The target is a bacterial protein annotated as a putative 4-hydroxy-4-methyl-2-oxoglutarate aldolase.

Target sequence: MPADQLVEKFRAVDTTALCDADKSTRVLDSAIRPRSGAVRIFGPAFTVRCTGDFFAVLRAIETAAPGDVLVVDGGGSEIAFAGELFARGALVRQLGGIVIDGGYRDIAYVRSCPLPIYSRFVTPMAGSTTELGELQIPVTCGGVPVVPGDLILADEEGVIVVAPDRIETLLDDAAAVKEAESRLVAKLAAGATLSDGLNVAAHADALHRGEPSALQFLA

Starting binder, a 64-residue miniprotein with two helices: GIDLKKLTKEERRAAQRQMYRETERKLEKNAKEKDKDKRKEKNKKVYEEYFEFQLEYLIANRKD

Predicted complex (target, then binder):
């Protein structure tokens, strides 16, 4: 699918609809929180593994392509892997965001920075600079596996990871979810109840009998 | 907006630098707003504009 078509479909949905479309969608641990007011991410993962050292994050900023999203596995270290300078450097390189399973610092700058920045915590202590680390290899971030080129999507609700070969189908399914939700919202505004737009009674009956059933929008 | 797909790589980088500078100017201007809720709402619009530019840049850059 052409990139402009993919991006247009992305504009019509959100992370919530994407998760509703596929309940197996990888969602980063909720402890990975936005540090900047700029929360939206859409781009391919550029993965980084660090072990108490942050030099690999600098290498990644200077290597990644425009639009790439840094995904940093901090290896459980209680340090900051980036701060103001790295955020500014990533903006110069036109990166799409920074997501760190680890610490971030310089929050006074980061809070209003136009780069989306997510991290597990905030700490003033930076790592060392004496190890190369690893770039563009499988990592774990926020408790889920992430490989180079996985699509990173984020909004106010959180950060999700979608394999490139799944994204087209997932976006189409999420758009259908959004459309059905919009129809129900209109019904509710007109005085309907949720049971007027969802199969509540039939679904409950099926579950009482131990039968497979899904909660569904009624047309 | 500018159709980034029609620009050379050098022109796209220049457009990106200009967009980044303009975004920073808007955020600096908004920082003068004393009402916290109004400031957040103004910044939200700036973040959305920058994000849309990023999407267009991604499209143009991946075409190559």
């Amino acid at each position: 699918m052409p990139a402009d078509q993919l991006v247009e479909k992305f504009r019509a949905v959100d992370t919530t609809a994407l998760c509703d479309a596929d309940k197996s969608t990888r969602v980063l641990d909720s402890a990975i929180r936005p540090r900047s007011g700029a929360v939206r991410i859409f781009g391919p993962a550029f993965t980084v593994r660090c072990t108490g050292d942050f030099f690999a994050v600098l290498r990644a900023i200077e290597t990644a392509a425009p639009g790439d999203v840094l995904v940093v596995d901090g290896g459980g270290s209680e340090i900051a892997f980036a701060g103001e300078l790295f955020a500014r450097g990533a903006l110069v390189r036109q990166l799409g965001g920074i997501v760190i399973d680890g610490g971030y610092r310089d929050i006074a700058y980061v809070r209003s920075c136009p780069l989306p920045i997510y991290s597990r915590f905030v700490t003033p202590m930076a790592g060392s600079t004496t190890e190369l680390g690893e770039l563009q290899i499988p990592v774990t971030c926020g408790g889920v596996p992430v490989v180079p080129g996985d699509l990173i999507l984020a909004d106010e609700e959180g950060v999700i990871v979608v394999a490139p070969d799944r994204i087209e189908t997932l976006l189409d399914d999420a758009a259908a979810v959004k459309e059905a939700e919009s129809r129900l919202v209109a019904k509710l505004a007109a005085g309907a109840t949720l049971s007027d737009g969802l199969n509540v009674a039939a679904h409950a009956d099926a579950l009482h009998r131990g039968e497979p059933s899904a909660l569904q929008f009624l047309a | 907006g500018i159709d980034l797909k029609k620009l050379t790589k050098e022109e796209r980088r220049a457009a990106q630098r200009q967009m980044y500078r303009e975004t920073e100017r808007k955020l600096e201007k908004n920082a003068k707003e004393k009402d916290k809720d109004k400031r957040k709402e103004k910044n939200k619009k700036v973040y959305e504009e920058y994000f849309e530019f990023q999407l267009e840049y991604l499209i143009a850059n991946r075409k190559d």

The site on the target combines hydrophobic side chains (Val7, Phe10, Phe42, Leu91, Pro114) with polar ones (Asp4, Arg11, Arg88, Gln94). All structures and effects on binding described here are computed predictions, not measurements. Each design makes swaps in the parent, the best binder up to that point.

The first design is Tyr20Phe + Phe51Tyr. Tyr20, in the binder's first helix, rests on target Leu91, while Phe51, in the second, lies against target Phe10, Arg40 and Ile41. The design ranks far lower than the parent. Phe20 still meets Leu91, but Tyr51 keeps only Arg40, and binder Gln54 loses its hydrogen bonds. A hydroxyl at position 51 may suit this largely nonpolar spot poorly, although the two swaps are not separated.

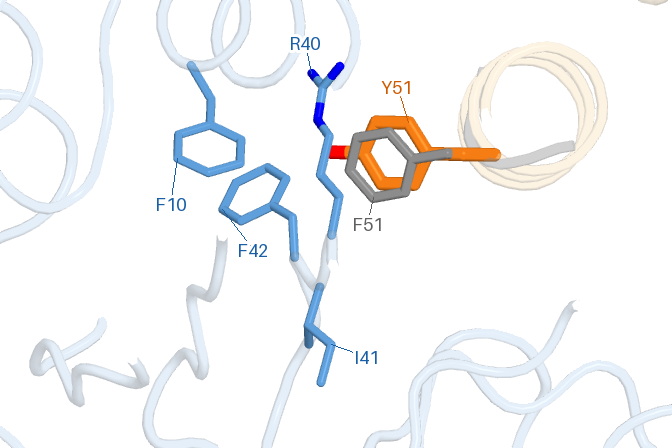
Phe51Tyr beside target Phe10, Arg40, Ile41 and Phe42, with the old side chain gray, the new one orange and target residues blue. Each close-up shows one of several predicted models, with close polar atoms joined by dashes; the text goes by what most predictions agree on, which may be fewer bonds.

In Gln16His + Leu58Phe, the outgoing glutamine hydrogen-bonds from the first helix to target Gln94 and the Leu91 backbone, and the leucine touches target Phe42 from the second. The pair is predicted to boost binding and becomes the parent. His16 rests on Gln94 without those hydrogen bonds, Phe58 spans target Ala3, Val7 and Phe42, and binder Leu55 gains target Phe10. Broader hydrophobic contact plausibly outweighs the lost polar bonds.

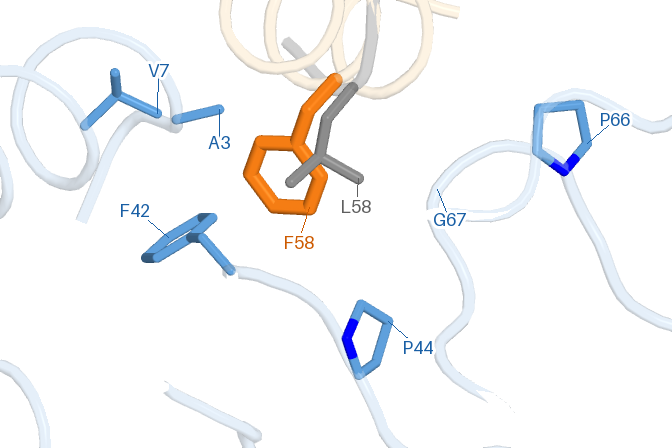
Leu58Phe among target Ala3, Val7, Phe42, Pro44 and Pro66.

Ile59Ala + Asn61Ser alters the end of the second helix, where Ile59 touches target Asp4 and Val7 and Asn61 grazes target Pro66. The swaps are predicted to be tolerated, without gain, so the parent stays. Ala59 meets target Ala3 and Asp4, and Ser61 has no lasting contact, suggesting that neither original side chain is essential.

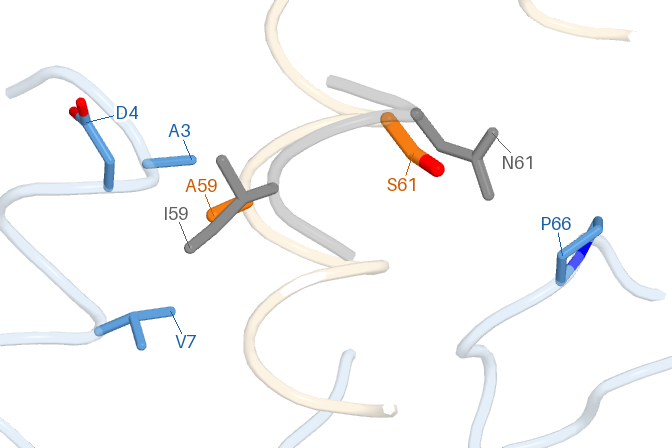
Ile59Ala + Asn61Ser with target Ala3, Asp4, Val7 and Pro66.

Tyr20Gln + Leu55Trp replaces the ring on target Leu91 and a second-helix leucine nestled among target Val7, Phe10, Arg11 and Phe42. By the model, this design is much less likely to bind. Gln20 hydrogen-bonds to the Leu91 backbone, but Trp55 retains only Val7. The indole may be too bulky for the leucine's niche, though losing the ring at position 20 could also matter.

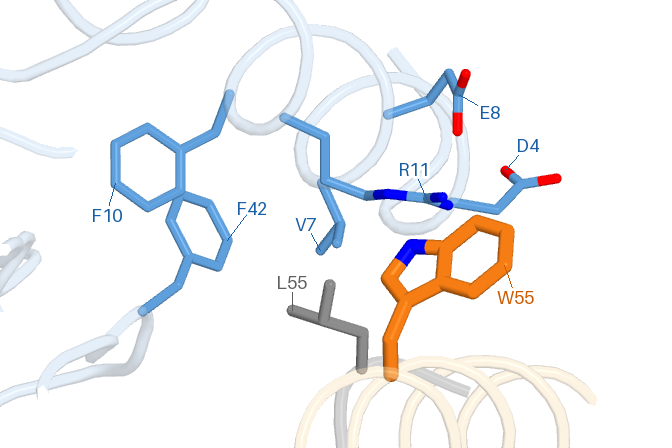
Leu55Trp near target Val7, Phe10, Arg11 and Phe42.

Next comes Glu24Pro + Tyr47Phe. Glu24, in the first helix, forms a salt bridge with target Arg88, and Tyr47, in the second, covers target Gly37, Ala38, Ser112 and Pro114 while hydrogen-bonding to the Ser112 backbone. The combination is predicted to be severely damaging. Pro24 makes no stable contact, and Phe47 loses Ser112. Proline lacks the amide hydrogen that a helix needs and may distort the first helix, but the missing hydroxyl could share the blame.

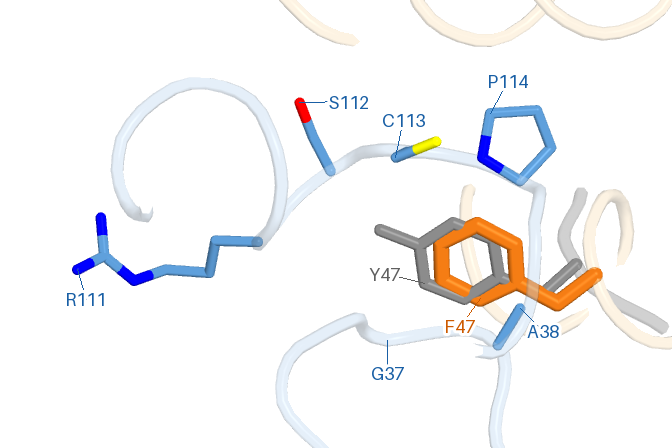
Tyr47Phe with target Gly37, Ala38, Ser112 and Pro114.

Gln18Lys + Tyr20Trp changes a first-helix glutamine with no regular partner and the tyrosine on target Leu91. The design ranks about level with the parent, which is retained. Lys18 stays free, and Trp20 adds target Val92. That gain may be offset by losses elsewhere, including the salt bridge of binder Glu24 and the hydrogen bond from binder Tyr47 to target Ser112.

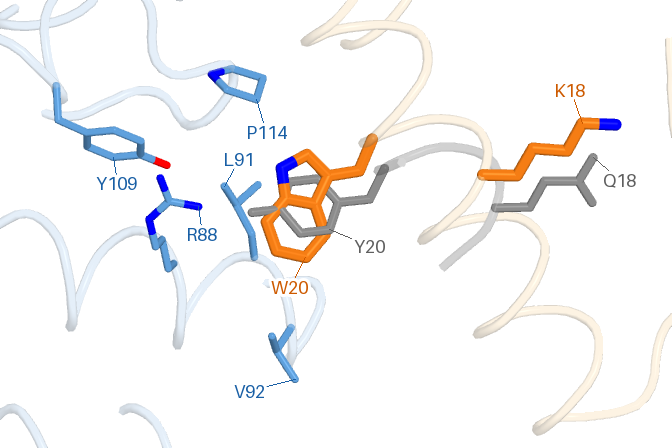
Gln18Lys + Tyr20Trp with target Arg88, Leu91 and Val92.

Tyr20Trp + Tyr50Phe replaces two tyrosines, one on each helix, that both touch target Leu91. This design ranks higher and becomes the parent. Trp20 now lies across target Arg88, Leu91 and Val92, and Phe50 reaches target Pro114 as well as Leu91. Since Trp20 brings no gain alongside Lys18, the benefit probably involves Phe50, alone or with the tryptophan. A ring without a hydroxyl may sit more comfortably between leucine and proline.

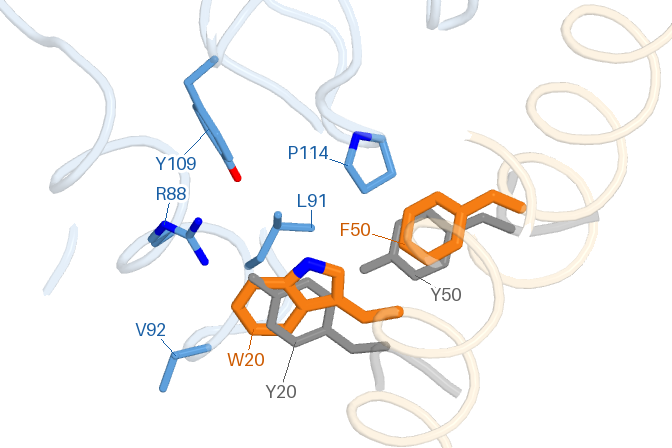
Tyr20Trp + Tyr50Phe with target Arg88, Leu91, Val92 and Pro114.

Glu56Asp + Ile59Ala shortens two second-helix residues, one salt-bridged to target Arg11 and the other against target Asp4 and Val7. Predicted binding is essentially unchanged, and the parent stands. Asp56 preserves the bridge, and Ala59 touches target Ala3 and Asp4. The shorter acid apparently has enough reach.

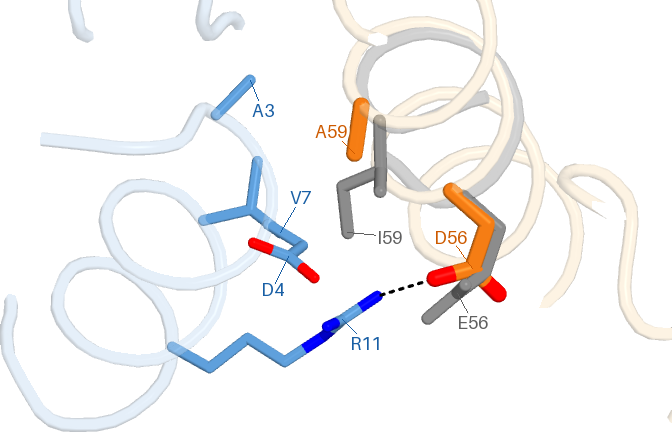
Glu56Asp + Ile59Ala with target Ala3, Asp4, Val7 and Arg11.

Lys5Glu + Glu56Trp exchanges a loop lysine, which has no lasting contact in this parent, and the same partner of target Arg11. The swaps are predicted to diminish binding. Glu5 remains unengaged, while Trp56 leans on target Asp4 and Val7, and binder Leu55 loses target Phe10 and Arg11. The new packing seems a poor substitute for the charge pair.

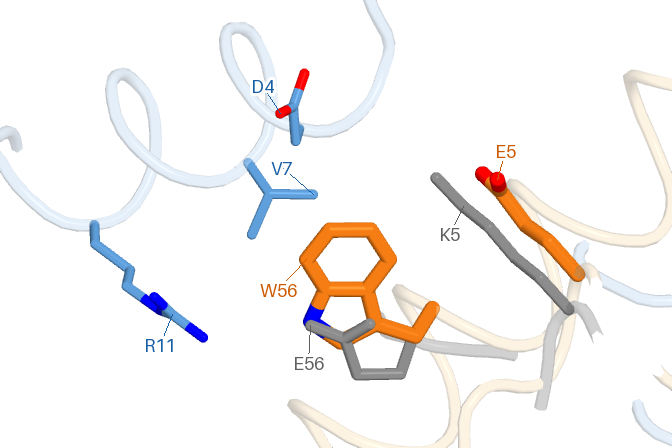
Lys5Glu + Glu56Trp with target Asp4, Val7 and Arg11.

In Lys29Glu + Glu56Asp, the first-helix lysine has no stable partner on the target, whereas the glutamate pairs with target Arg11. The design ranks about the same and is not carried forward. Glu29 stays out of the interface and Asp56 again holds the bridge, suggesting that charge matters more than length at position 56.

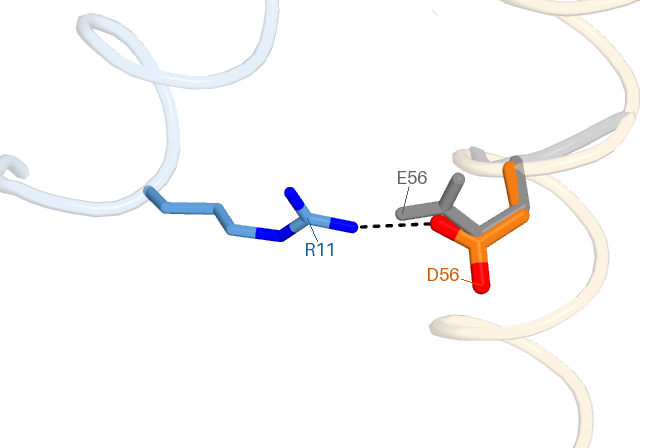
Glu56Asp beside target Arg11.

Gln18Lys + Lys42Leu changes one residue in each binder helix, neither in sustained contact with the target. The pair is predicted to be tolerated, leaving the parent in place. The new side chains find no partners either, which probably explains the neutral result.

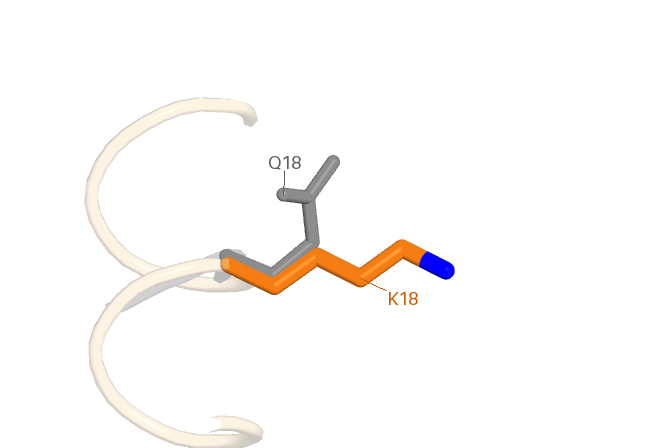
Gln18Lys, with no target residue near enough to draw.

Leu27Tyr + Ile59Tyr replaces a first-helix leucine that brushes target Ser112 and the isoleucine on target Asp4 and Val7. It ranks far below the parent. The model cannot place this binder reliably, so there are no contacts to explain the result. Crowding by either ring is only a possibility.

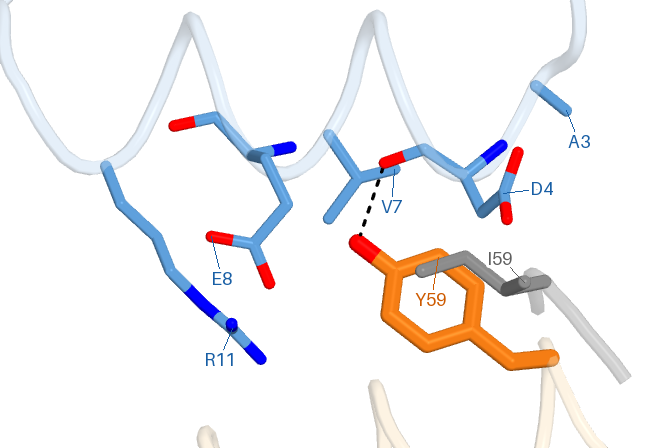
Ile59Tyr with target Ala3, Asp4, Val7, Glu8 and Arg11.

Phe51Leu + Tyr57Asp changes two rings on the second helix. Phe51 sits against target Phe10, Arg40, Ile41 and Phe42, and Tyr57 both touches and hydrogen-bonds to target Gln94. The swaps are predicted to diminish binding sharply. Leu51 reaches only Arg40, while Asp57 keeps the hydrogen bond but not the packing. Leucine, like tyrosine earlier, seems unable to reproduce the fit of phenylalanine at position 51, though Asp57 may add to the loss.

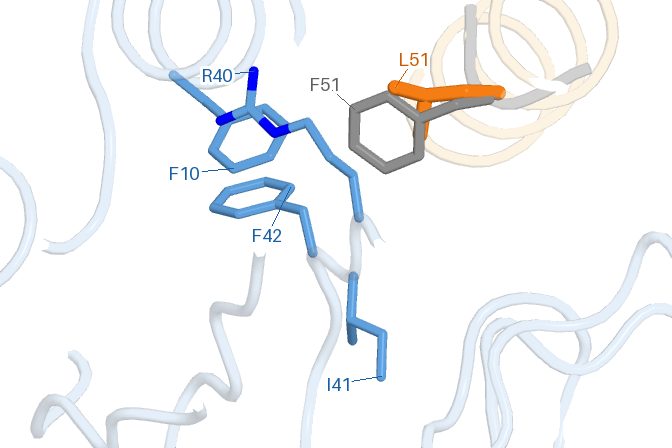
Phe51Leu beside target Phe10, Arg40, Ile41 and Phe42.

Glu24Ala + Glu56Leu acts on two acids: Glu24 now only skims target Arg88, Tyr109 and Pro114, while Glu56 bridges to target Arg11. The model finds binding much less likely and gives no dependable arrangement of the complex. Leucine cannot form the salt bridge, which fits a preference for an acid at position 56, but an effect of Ala24 cannot be excluded.

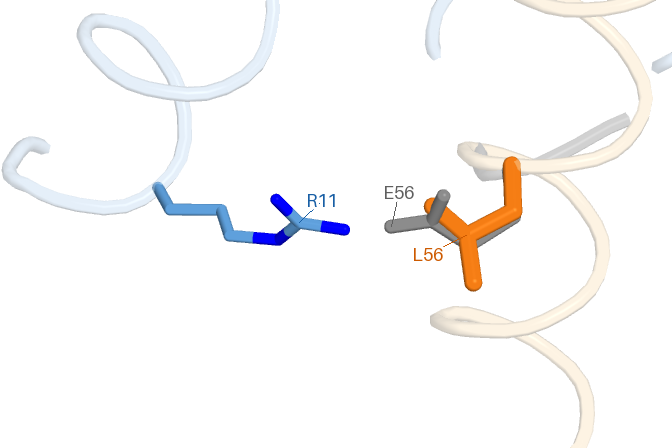
Glu56Leu beside target Arg11, with the variant overlaid on the parent's pose.

In Arg13Tyr + Tyr47Gln, the outgoing first-helix arginine rests on target Gln94, and Tyr47 covers target Gly37, Ala38 and Pro114 while hydrogen-bonding to the backbone of target Arg111. This design ranks lower. Tyr13 still meets Gln94, but Gln47 keeps only Gly37 and Ala38, and binder Trp20 loses target Arg88. Glutamine probably cannot supply the combination of ring packing and hydrogen bonding that tyrosine offers, although the swap at position 13 may contribute.

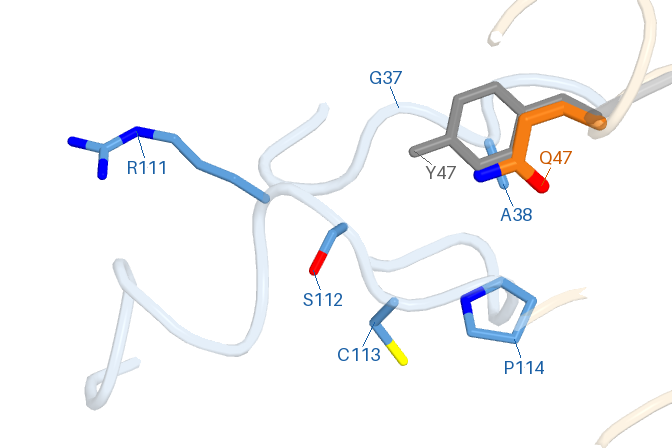
Tyr47Gln with target Gly37, Ala38, Arg111 and Pro114.

Arg13His + Phe58His replaces the same arginine on target Gln94 and the ring that spans target Ala3, Val7 and Phe42. The pair is predicted to be strongly damaging. His13 only grazes Gln94, and His58 leaves the hydrophobic patch for target Pro66, Gly67 and Gln94, hydrogen-bonding to the Gln94 backbone. The polar imidazole seems to suit that patch less well than leucine or phenylalanine, but the reduced contact at position 13 may also count.

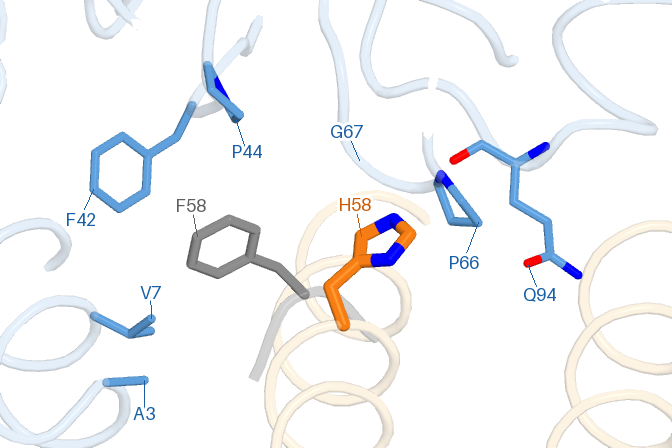
Phe58His among target Ala3, Val7, Phe42, Pro66, Gly67 and Gln94.

The best design overall carries Gln16His + Tyr20Trp + Tyr50Phe + Leu58Phe. It ranks higher than the starting binder, and its interface is predicted with confidence.

Final binder sequence: GIDLKKLTKEERRAAHRQMWRETERKLEKNAKEKDKDKRKEKNKKVYEEFFEFQLEYFIANRKD

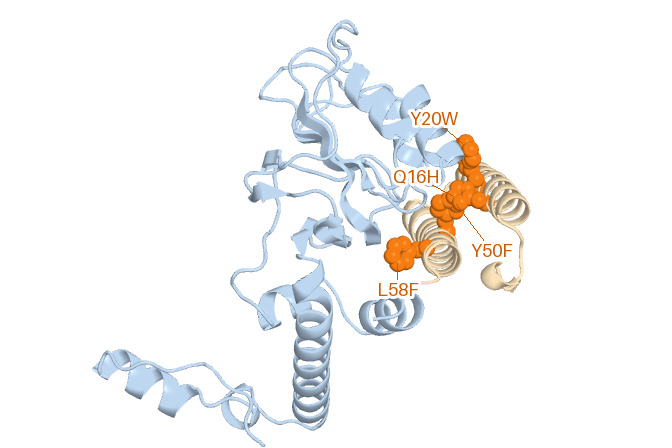
The whole final complex, with the target pale blue, the binder pale orange and the side chains that differ from the start as orange spheres.

For this target, the predictions favor a hydrophobic face on the binder's second helix: Phe51 against target Phe10, Arg40, Ile41 and Phe42, Leu55 among target Val7, Phe10, Arg11 and Phe42, and Phe58 across target Ala3, Val7 and Phe42. They also favor a group of aromatic residues, binder Trp20, Phe50 and Tyr47, over the surface around target Leu91 and Pro114. Binder Glu52 and an acid at position 56, either glutamate or aspartate, pair with target Arg11, while binder Arg13, His16 and Tyr57 gather around target Gln94. Binder positions 18, 29, 42 and 61 accept the swaps tried, and position 59 accepts alanine.

Because the swaps come in pairs, the lessons on what to avoid remain inferences. The predictions disfavor designs with tyrosine or leucine at position 51, large rings at 55 or 59, histidine at 58, an uncharged residue at 56, a replacement for Tyr47, or proline at position 24 in the first helix.